A protein surface that mixes carboxylates with exposed hydrocarbon poses two chemical problems at once. A binder must cover the nonpolar groups, and it must compensate the charged ones for the water it displaces. The site considered here, on a VRR-NUC domain-containing protein from Sphingomonadales, is such a surface, and most of it is helical.

Target sequence: MAAPWFMQEARKRTAGKRRSGSGKRADGMAERPVQRGAIRLLAMHGVEAVHVPNGTHLAGDKLARIKQMAALRKDGLRPGFPDLILFNRKVQLQVGFLEVKREIGNDLSEDQEDWRDDLIAWGFPWAMIRLPEEAVAAIREWGWIR

Starting antibody Fv: VH: EVQLVQSGAEVKKPGASVKVSCKASGYTFTKNIMYWVRQAPGQGLEWIGEISPKIGIANFNEKFKSRATLTVDTSTSTAYLELSSLRSEDTAVYYCARDNRHDYWGQGTLVTVSS VL: DIQMTQSPSSLSASVGDRVTITCKASQNIFGQIAWFQQKPGKAPKGLIRSASTLESGVPSRFSGSGSGTDFTLTISSLQPEDFATYYCQQRTRLPRTFGQGTKVEIK

The two are predicted to dock like this:
């Protein structure tokens, strides 16, 4: 089965940057194309992926941002929550979590590791992905699809 | 400085139980999962199970699930592994280890099971 | 359960050699692999987490790489203190599983 066109386009864009570079390549596929590609591929398999916006932009000077963050934590913000909540539309009570990273880049932060550990301890499937097709690999390994 | 200090060596007879302690210091005990690993003489590492002090859930390798109990005492920052119905093949060094960011291991506790 | 297969089981190398140890997972582990060093009579020590992140205090001659099912620990210039057994551990699914270990001996 051929890869969907949007995965092919994302890979072409990334590959072009790599090959046209000076000799030290760029960072591979950026996080947004990975996330958008993952959402599209998951939808093709009957899985709804819901984005949890973890990167809140805070306005104002340093003190204003500290106060805003304190308020957000009182509202229940816990840093490092996975980028995507997955719901299997075809099977009741199948929920999973994906952390999305750019293809080449940093590993999990400490807060993300804390969430991974909690979610796994609670029995939820969790994976970190760096390419859109890894989202499909994750749900296959979880037994949501063949 | 993070430290995991385990209880001393144990000699047990087959059929007995052993309880190994692991006292943690240098970090917020409830923040990290504590897992347990054993190593038989000359052998590799085998995961026994883990416990989250924060959420109170323990998970086990199926091999040990009927015989192992993991508990914590948050007031003393101490984790415990209890293994019952001991057999000679349970002779091993038992380690506690903290997961997340910086892996830290206890010094190990030798448990010898012999007649 | 996810099986972790290390190769080689043992190796001999000289001081200054580049040493490579591989670990293959039976299924995608999404980069959730750690590497440990164990010296005789001692507890294991963390070297690498999340496939490539060096633990604090670990010499820069150690590095990790890989994705999917295939992962590598590299020692760029072997030192006498690197005589040890090395283990990989996957931490993407319970039960956590270790490779069988790789014993590194100095010629």

All structures and binding outcomes described here are computed predictions, and none comes from an experiment. Antibody residues carry the prefix H: or L: for the heavy or light chain, and target residues have no prefix. Numbering is sequential along each chain. Every round mutates the reference, meaning the best design so far, and is judged against it.

Round 1 makes H:I55R in CDR-H2, where the isoleucine rests against W122 of the target. Predicted binding is much weaker, and the antibody can no longer be placed with confidence. A flexible, charged arginine probably substitutes poorly for compact hydrocarbon against this ring.

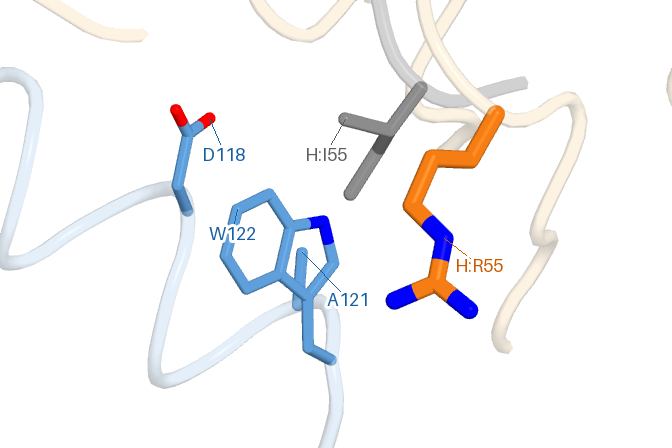
H:I55R, with the old side chain in gray, the new one in orange, and target residues D118, A121 and W122 in blue. Throughout, dashed lines are the polar contacts of just the one model drawn; the text counts only contacts that most of the models share.

Round 2 tests H:N32K, replacing a CDR-H1 asparagine that has no consistent contact with the target. The result is much stronger predicted binding, and this variant becomes the reference. The lysine forms a salt bridge with E110, suggesting that its length and positive charge let it engage an acid that asparagine leaves unused. The gain comes despite the loss of packing between L:Q32 and W126 and between L:S50 and D107.

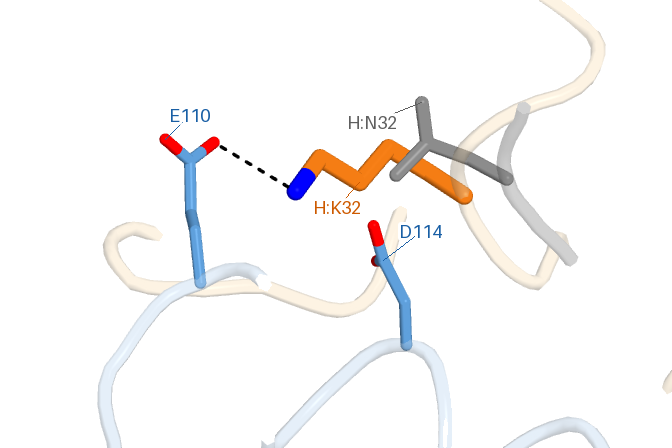
H:N32K with target residues E110 and D114.

In round 3, L:F30A removes a CDR-L1 ring that lies across A127, E134, A137 and A138. Predicted binding becomes far weaker, with no reliable model of the complex. The three target alanines offer a shallow nonpolar patch, which a single methyl group is presumably too small to cover.

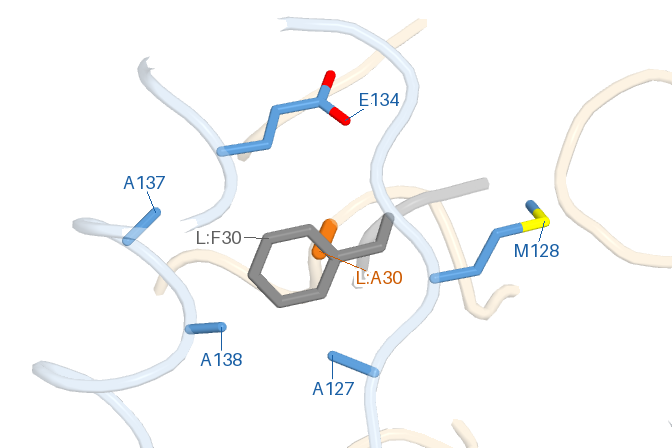
L:F30A with target residues A127, M128, E134, A137 and A138.

Round 4 introduces H:I33V, shortening a CDR-H1 side chain that sits against D117. Predicted binding is essentially unchanged, so the reference stays. Valine keeps the D117 contact. Elsewhere, L:Q32 regains W126, L:F30 loses E134, and the framework residue L:R49 switches its salt bridge from D107 to E113.

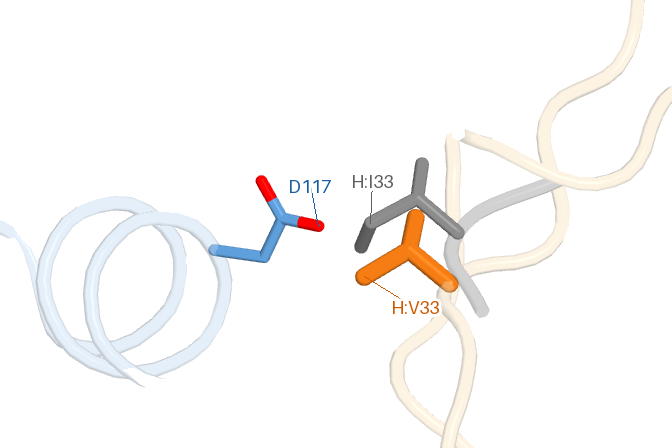
H:I33V beside target residue D117.

Round 5 tries H:I33L, moving the branch point of the same side chain next to D117. This too leaves predicted binding about the same, and isoleucine is retained. Leucine also touches D117, while L:Q32 picks up W126 and L:R49 pairs with E113. The position seems indifferent to which of these three aliphatic shapes it holds.

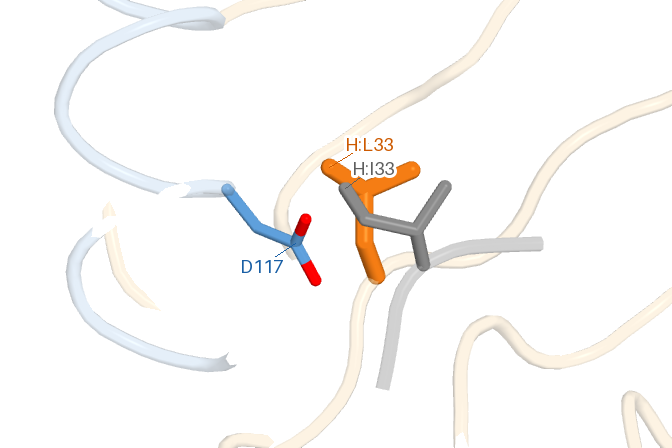
H:I33L beside target residue D117.

Round 6 turns to CDR-L3 with L:T92I, where the threonine only grazes I120 and W126. Predicted binding is stronger, and the mutation joins H:N32K in the reference. Isoleucine packs against W126, and the contacts of L:Q32 with W126 and L:R49 with E113 return. Both also return in rounds 4 and 5 without benefit, so the added hydrocarbon against the tryptophan is the likelier cause.

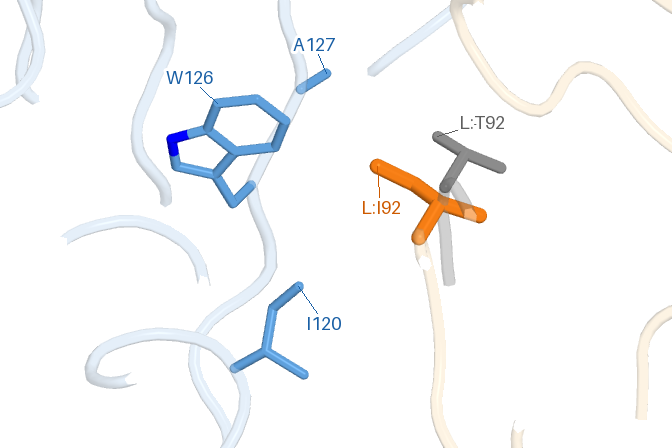
L:T92I with target residues I120, W126 and A127.

In round 7, L:I92K replaces that new isoleucine on W126. The variant has much weaker predicted binding and no dependable docked arrangement. Taken together, threonine, isoleucine and lysine suggest a position that tolerates a small polar group, prefers a nonpolar one and resists burying a charge.

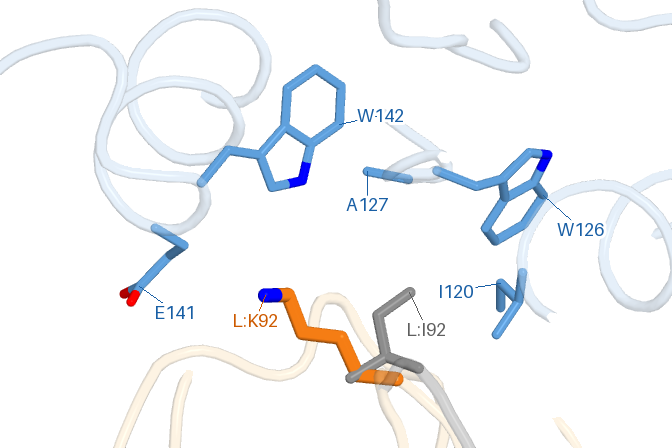
L:I92K laid onto the earlier design's pose, with target residues I120, W126, A127, E141 and W142.

Round 8 makes L:L94T, changing a CDR-L3 leucine that packs against I120. Predicted binding weakens. Threonine only brushes I120, probably because it is shorter and more polar. The heavy chain's contacts change as well: H:K32 and H:N100 gain contacts with D114, but H:K54 loses its salt bridge to D118, H:I57 its packing against W122, and H:N100 its hydrogen bond to R116.

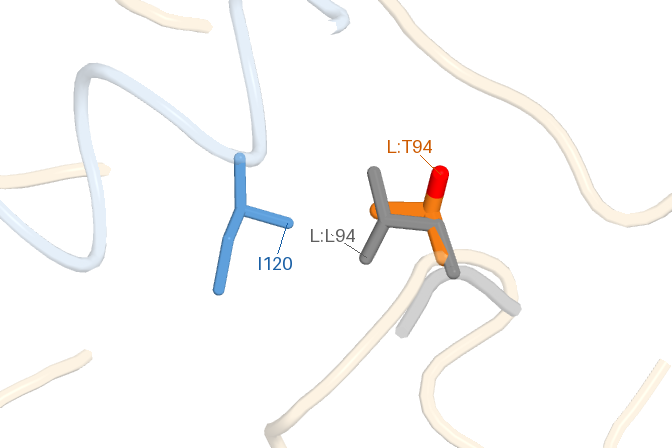
L:L94T beside target residue I120.

Round 9 applies L:R93G to the adjacent arginine, which hydrogen-bonds to the backbone of E141. Binding is predicted to be much weaker. Glycine makes no lasting contact, and H:I57, H:N100 and H:R101 lose their links to W122, R116 and L108, respectively. Removing the side chain may both release an anchor and loosen the loop, and this mutation cannot separate the two effects.

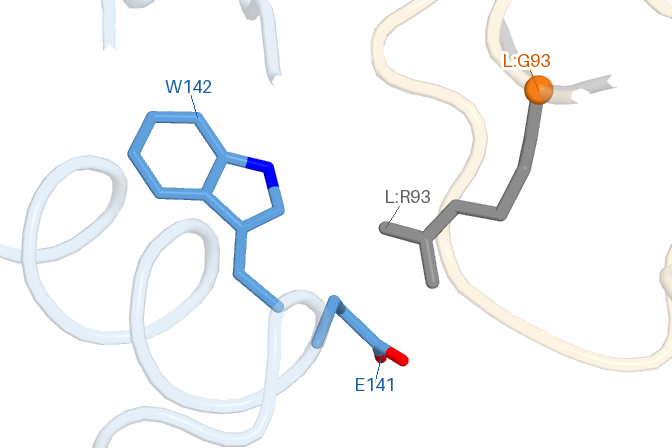
L:R93G with target residues E141 and W142.

Round 10 tests H:I57Y at the second CDR-H2 isoleucine that touches W122. Predicted binding is far weaker than that of the reference. The tyrosine leaves W122 and only skims A121, while H:N100 trades its hydrogen bond to R116 for one to D114. A long, flat ring apparently cannot fit where the branched side chain does.

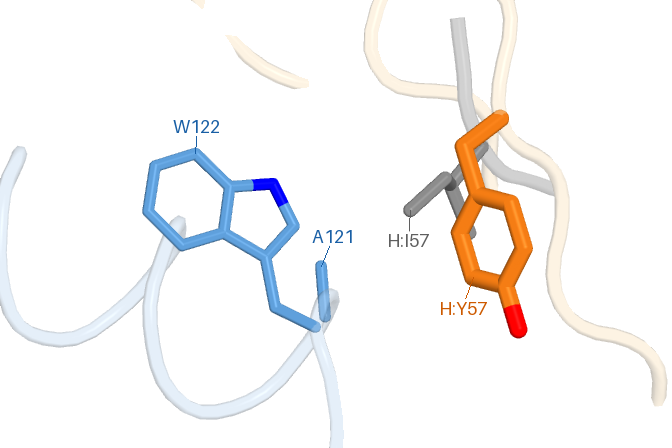
H:I57Y with target residues A121 and W122.

In round 11, L:F30E revisits the phenylalanine, which in the current reference covers A127, A137, A138 and E141. Much weaker predicted binding follows, and the antibody's placement becomes uncertain. Glutamate would bring a charge onto nonpolar surface and close to the acids E134 and E141. Since alanine is also costly here, loss of the ring is the simplest shared explanation.

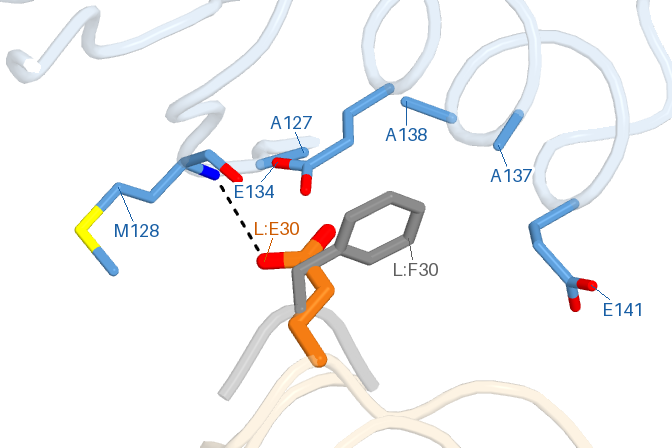
L:F30E with target residues A127, M128, E134, A137, A138 and E141.

Round 12 makes H:K32H at the lysine that now forms salt bridges with both E110 and D114. Predicted binding weakens sharply, and no trustworthy complex emerges. Histidine is shorter than lysine and mostly uncharged at neutral pH, so, like the original asparagine, it probably cannot pair effectively with these acids.

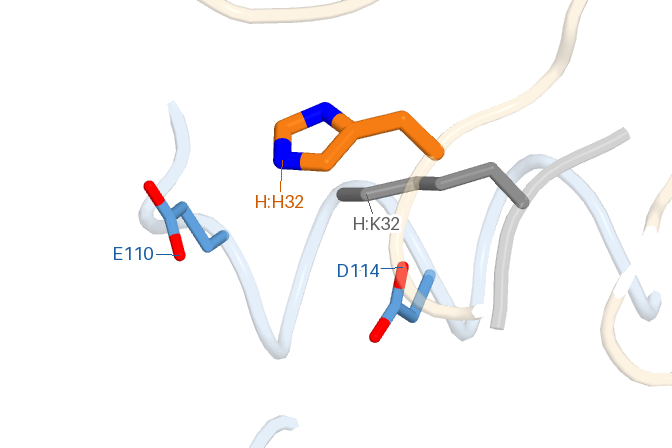
H:K32H with target residues E110 and D114.

Round 13 introduces H:R101K in CDR-H3. The arginine hydrogen-bonds to the backbone of L108, lies against E110 and forms a salt bridge with E113. With lysine, predicted binding is weaker. The new side chain packs and pairs with E110 but gives up L108 and E113. Charge is conserved, so the difference likely lies in arginine's broad guanidinium group, which can serve several partners at once.

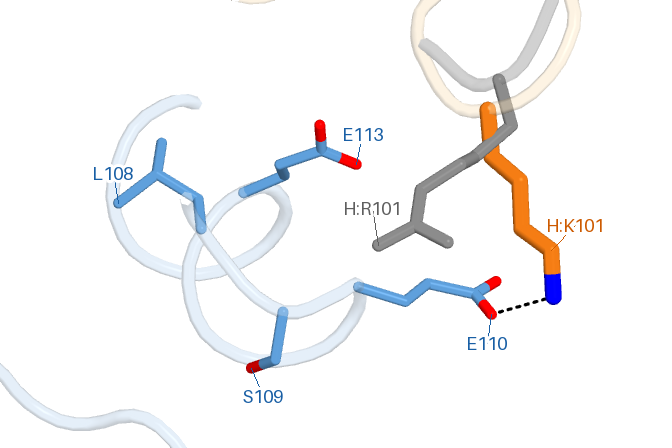
H:R101K with target residues L108, S109, E110 and E113.

Round 14 returns to the leucine on I120 with L:L94W. Predicted binding is much weaker, and the model settles on no convincing orientation. The indole may be too bulky for the space. Read alongside the threonine result, this points to a need for a nonpolar side chain of moderate size.

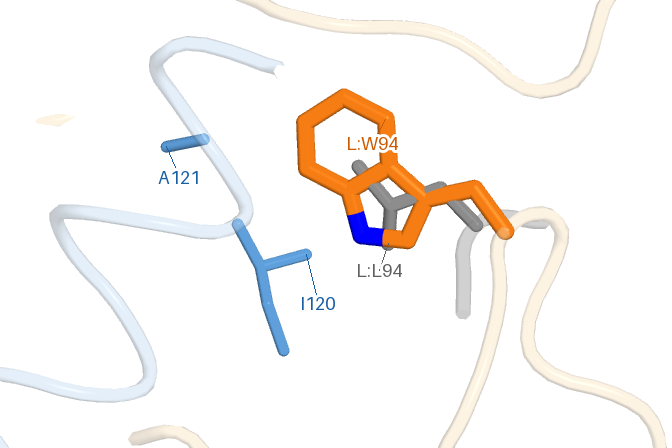
L:L94W laid onto the earlier design's pose, with target residues I120 and A121.

In round 15, H:D99W replaces a CDR-H3 aspartate that lies close to another negative charge, D117. The outcome is weaker predicted binding. Tryptophan finds no stable partner. H:Y35 gains a hydrogen bond to D117 and H:K32 packs against D114, but H:K54 loses D118, and H:R101 exchanges its bonds to L108 and E113 for a salt bridge with E110. Disturbance by the large ring plausibly outweighs any relief from repulsion.

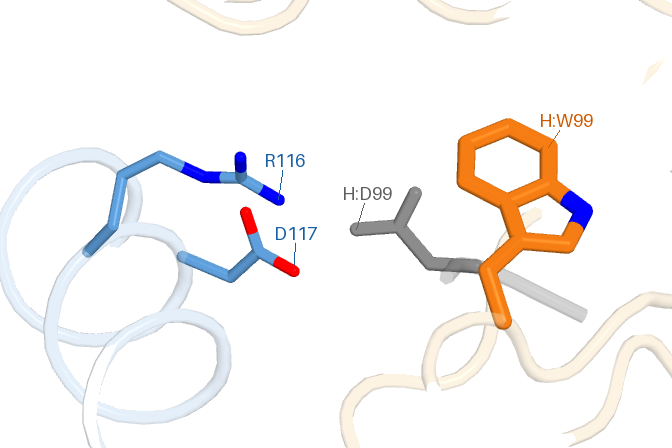
H:D99W with target residues R116 and D117.

Round 16 tries H:D99S on the same aspartate beside D117. Predicted binding is stronger, and the reference takes on the mutation. Serine hydrogen-bonds to D117, turning a likely repulsion into an attraction. Tryptophan also removes the charge, so serine's advantage probably depends on its small size and its hydroxyl group.

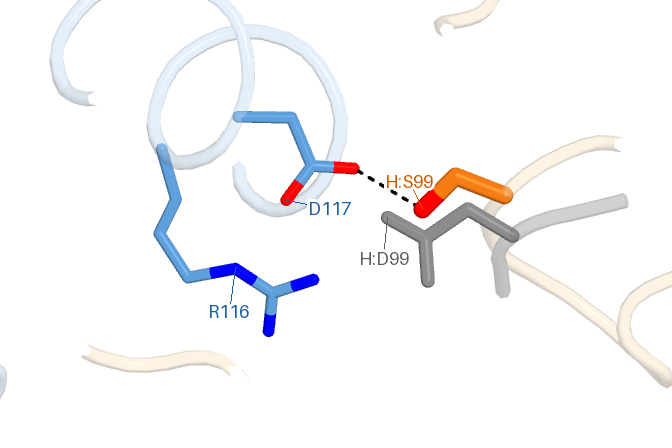
H:D99S with target residues R116 and D117.

Round 17 makes H:N100D at the neighboring asparagine, which touches E113 and hydrogen-bonds to D114, R116 and D117. Predicted binding comes out weaker. The aspartate loses those bonds and sits near the like charges of E113 and D114, while H:I57 parts from W122 and H:R101 from L108. Shape hardly changes, so the likely cause is the exchange of a hydrogen-bond donor for a negative charge among acids.

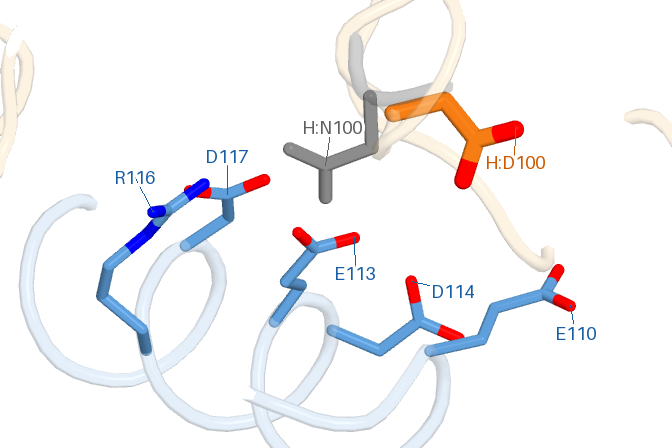
H:N100D with target residues E110, E113, D114, R116 and D117.

The best design overall is the reference from round 16, H:N32K/H:D99S/L:T92I. Its predicted binding is much stronger than that of the starting antibody, and its interface is modelled with confidence.

Final sequence: VH: EVQLVQSGAEVKKPGASVKVSCKASGYTFTKKIMYWVRQAPGQGLEWIGEISPKIGIANFNEKFKSRATLTVDTSTSTAYLELSSLRSEDTAVYYCARSNRHDYWGQGTLVTVSS VL: DIQMTQSPSSLSASVGDRVTITCKASQNIFGQIAWFQQKPGKAPKGLIRSASTLESGVPSRFSGSGSGTDFTLTISSLQPEDFATYYCQQRIRLPRTFGQGTKVEIK

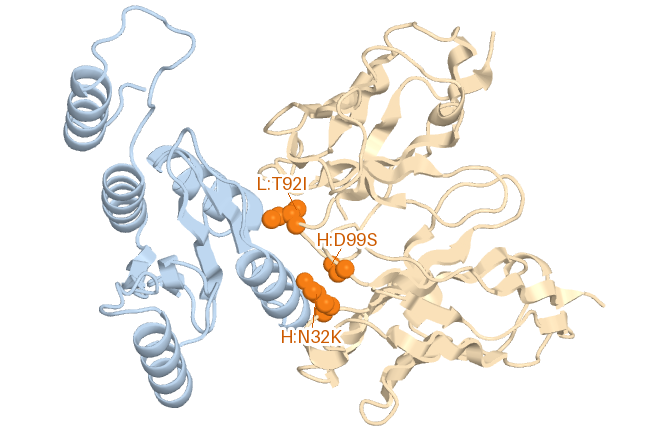
The final complex, with the target in pale blue, the antibody in pale orange, and the side chains introduced by H:N32K/H:D99S/L:T92I as orange spheres.

Along the acidic stretch from E110 to D118, the predictions favor positive charges and neutral hydrogen-bond donors. Lysine at H:32 reaches E110 and D114, and arginine at H:101 links E113 with the backbone of L108. Small, uncharged polar residues, H:S99 and H:N100, suit the space near D117, while H:33 accepts isoleucine, valine or leucine.

On the nonpolar part of the site, the predictions favor hydrophobic side chains of matching size: isoleucines at H:55 and H:57 against W122, isoleucine at L:92 against W126, leucine at L:94 against I120, and phenylalanine at L:30 over the alanine patch. They also favor keeping L:R93, which bonds to the backbone of E141. The changes to avoid are putting charge on these hydrophobic contacts, placing carboxylates among the target's acids, trimming L:F30, L:R93 or L:L94, and forcing large aromatic rings into H:57, H:99 or L:94.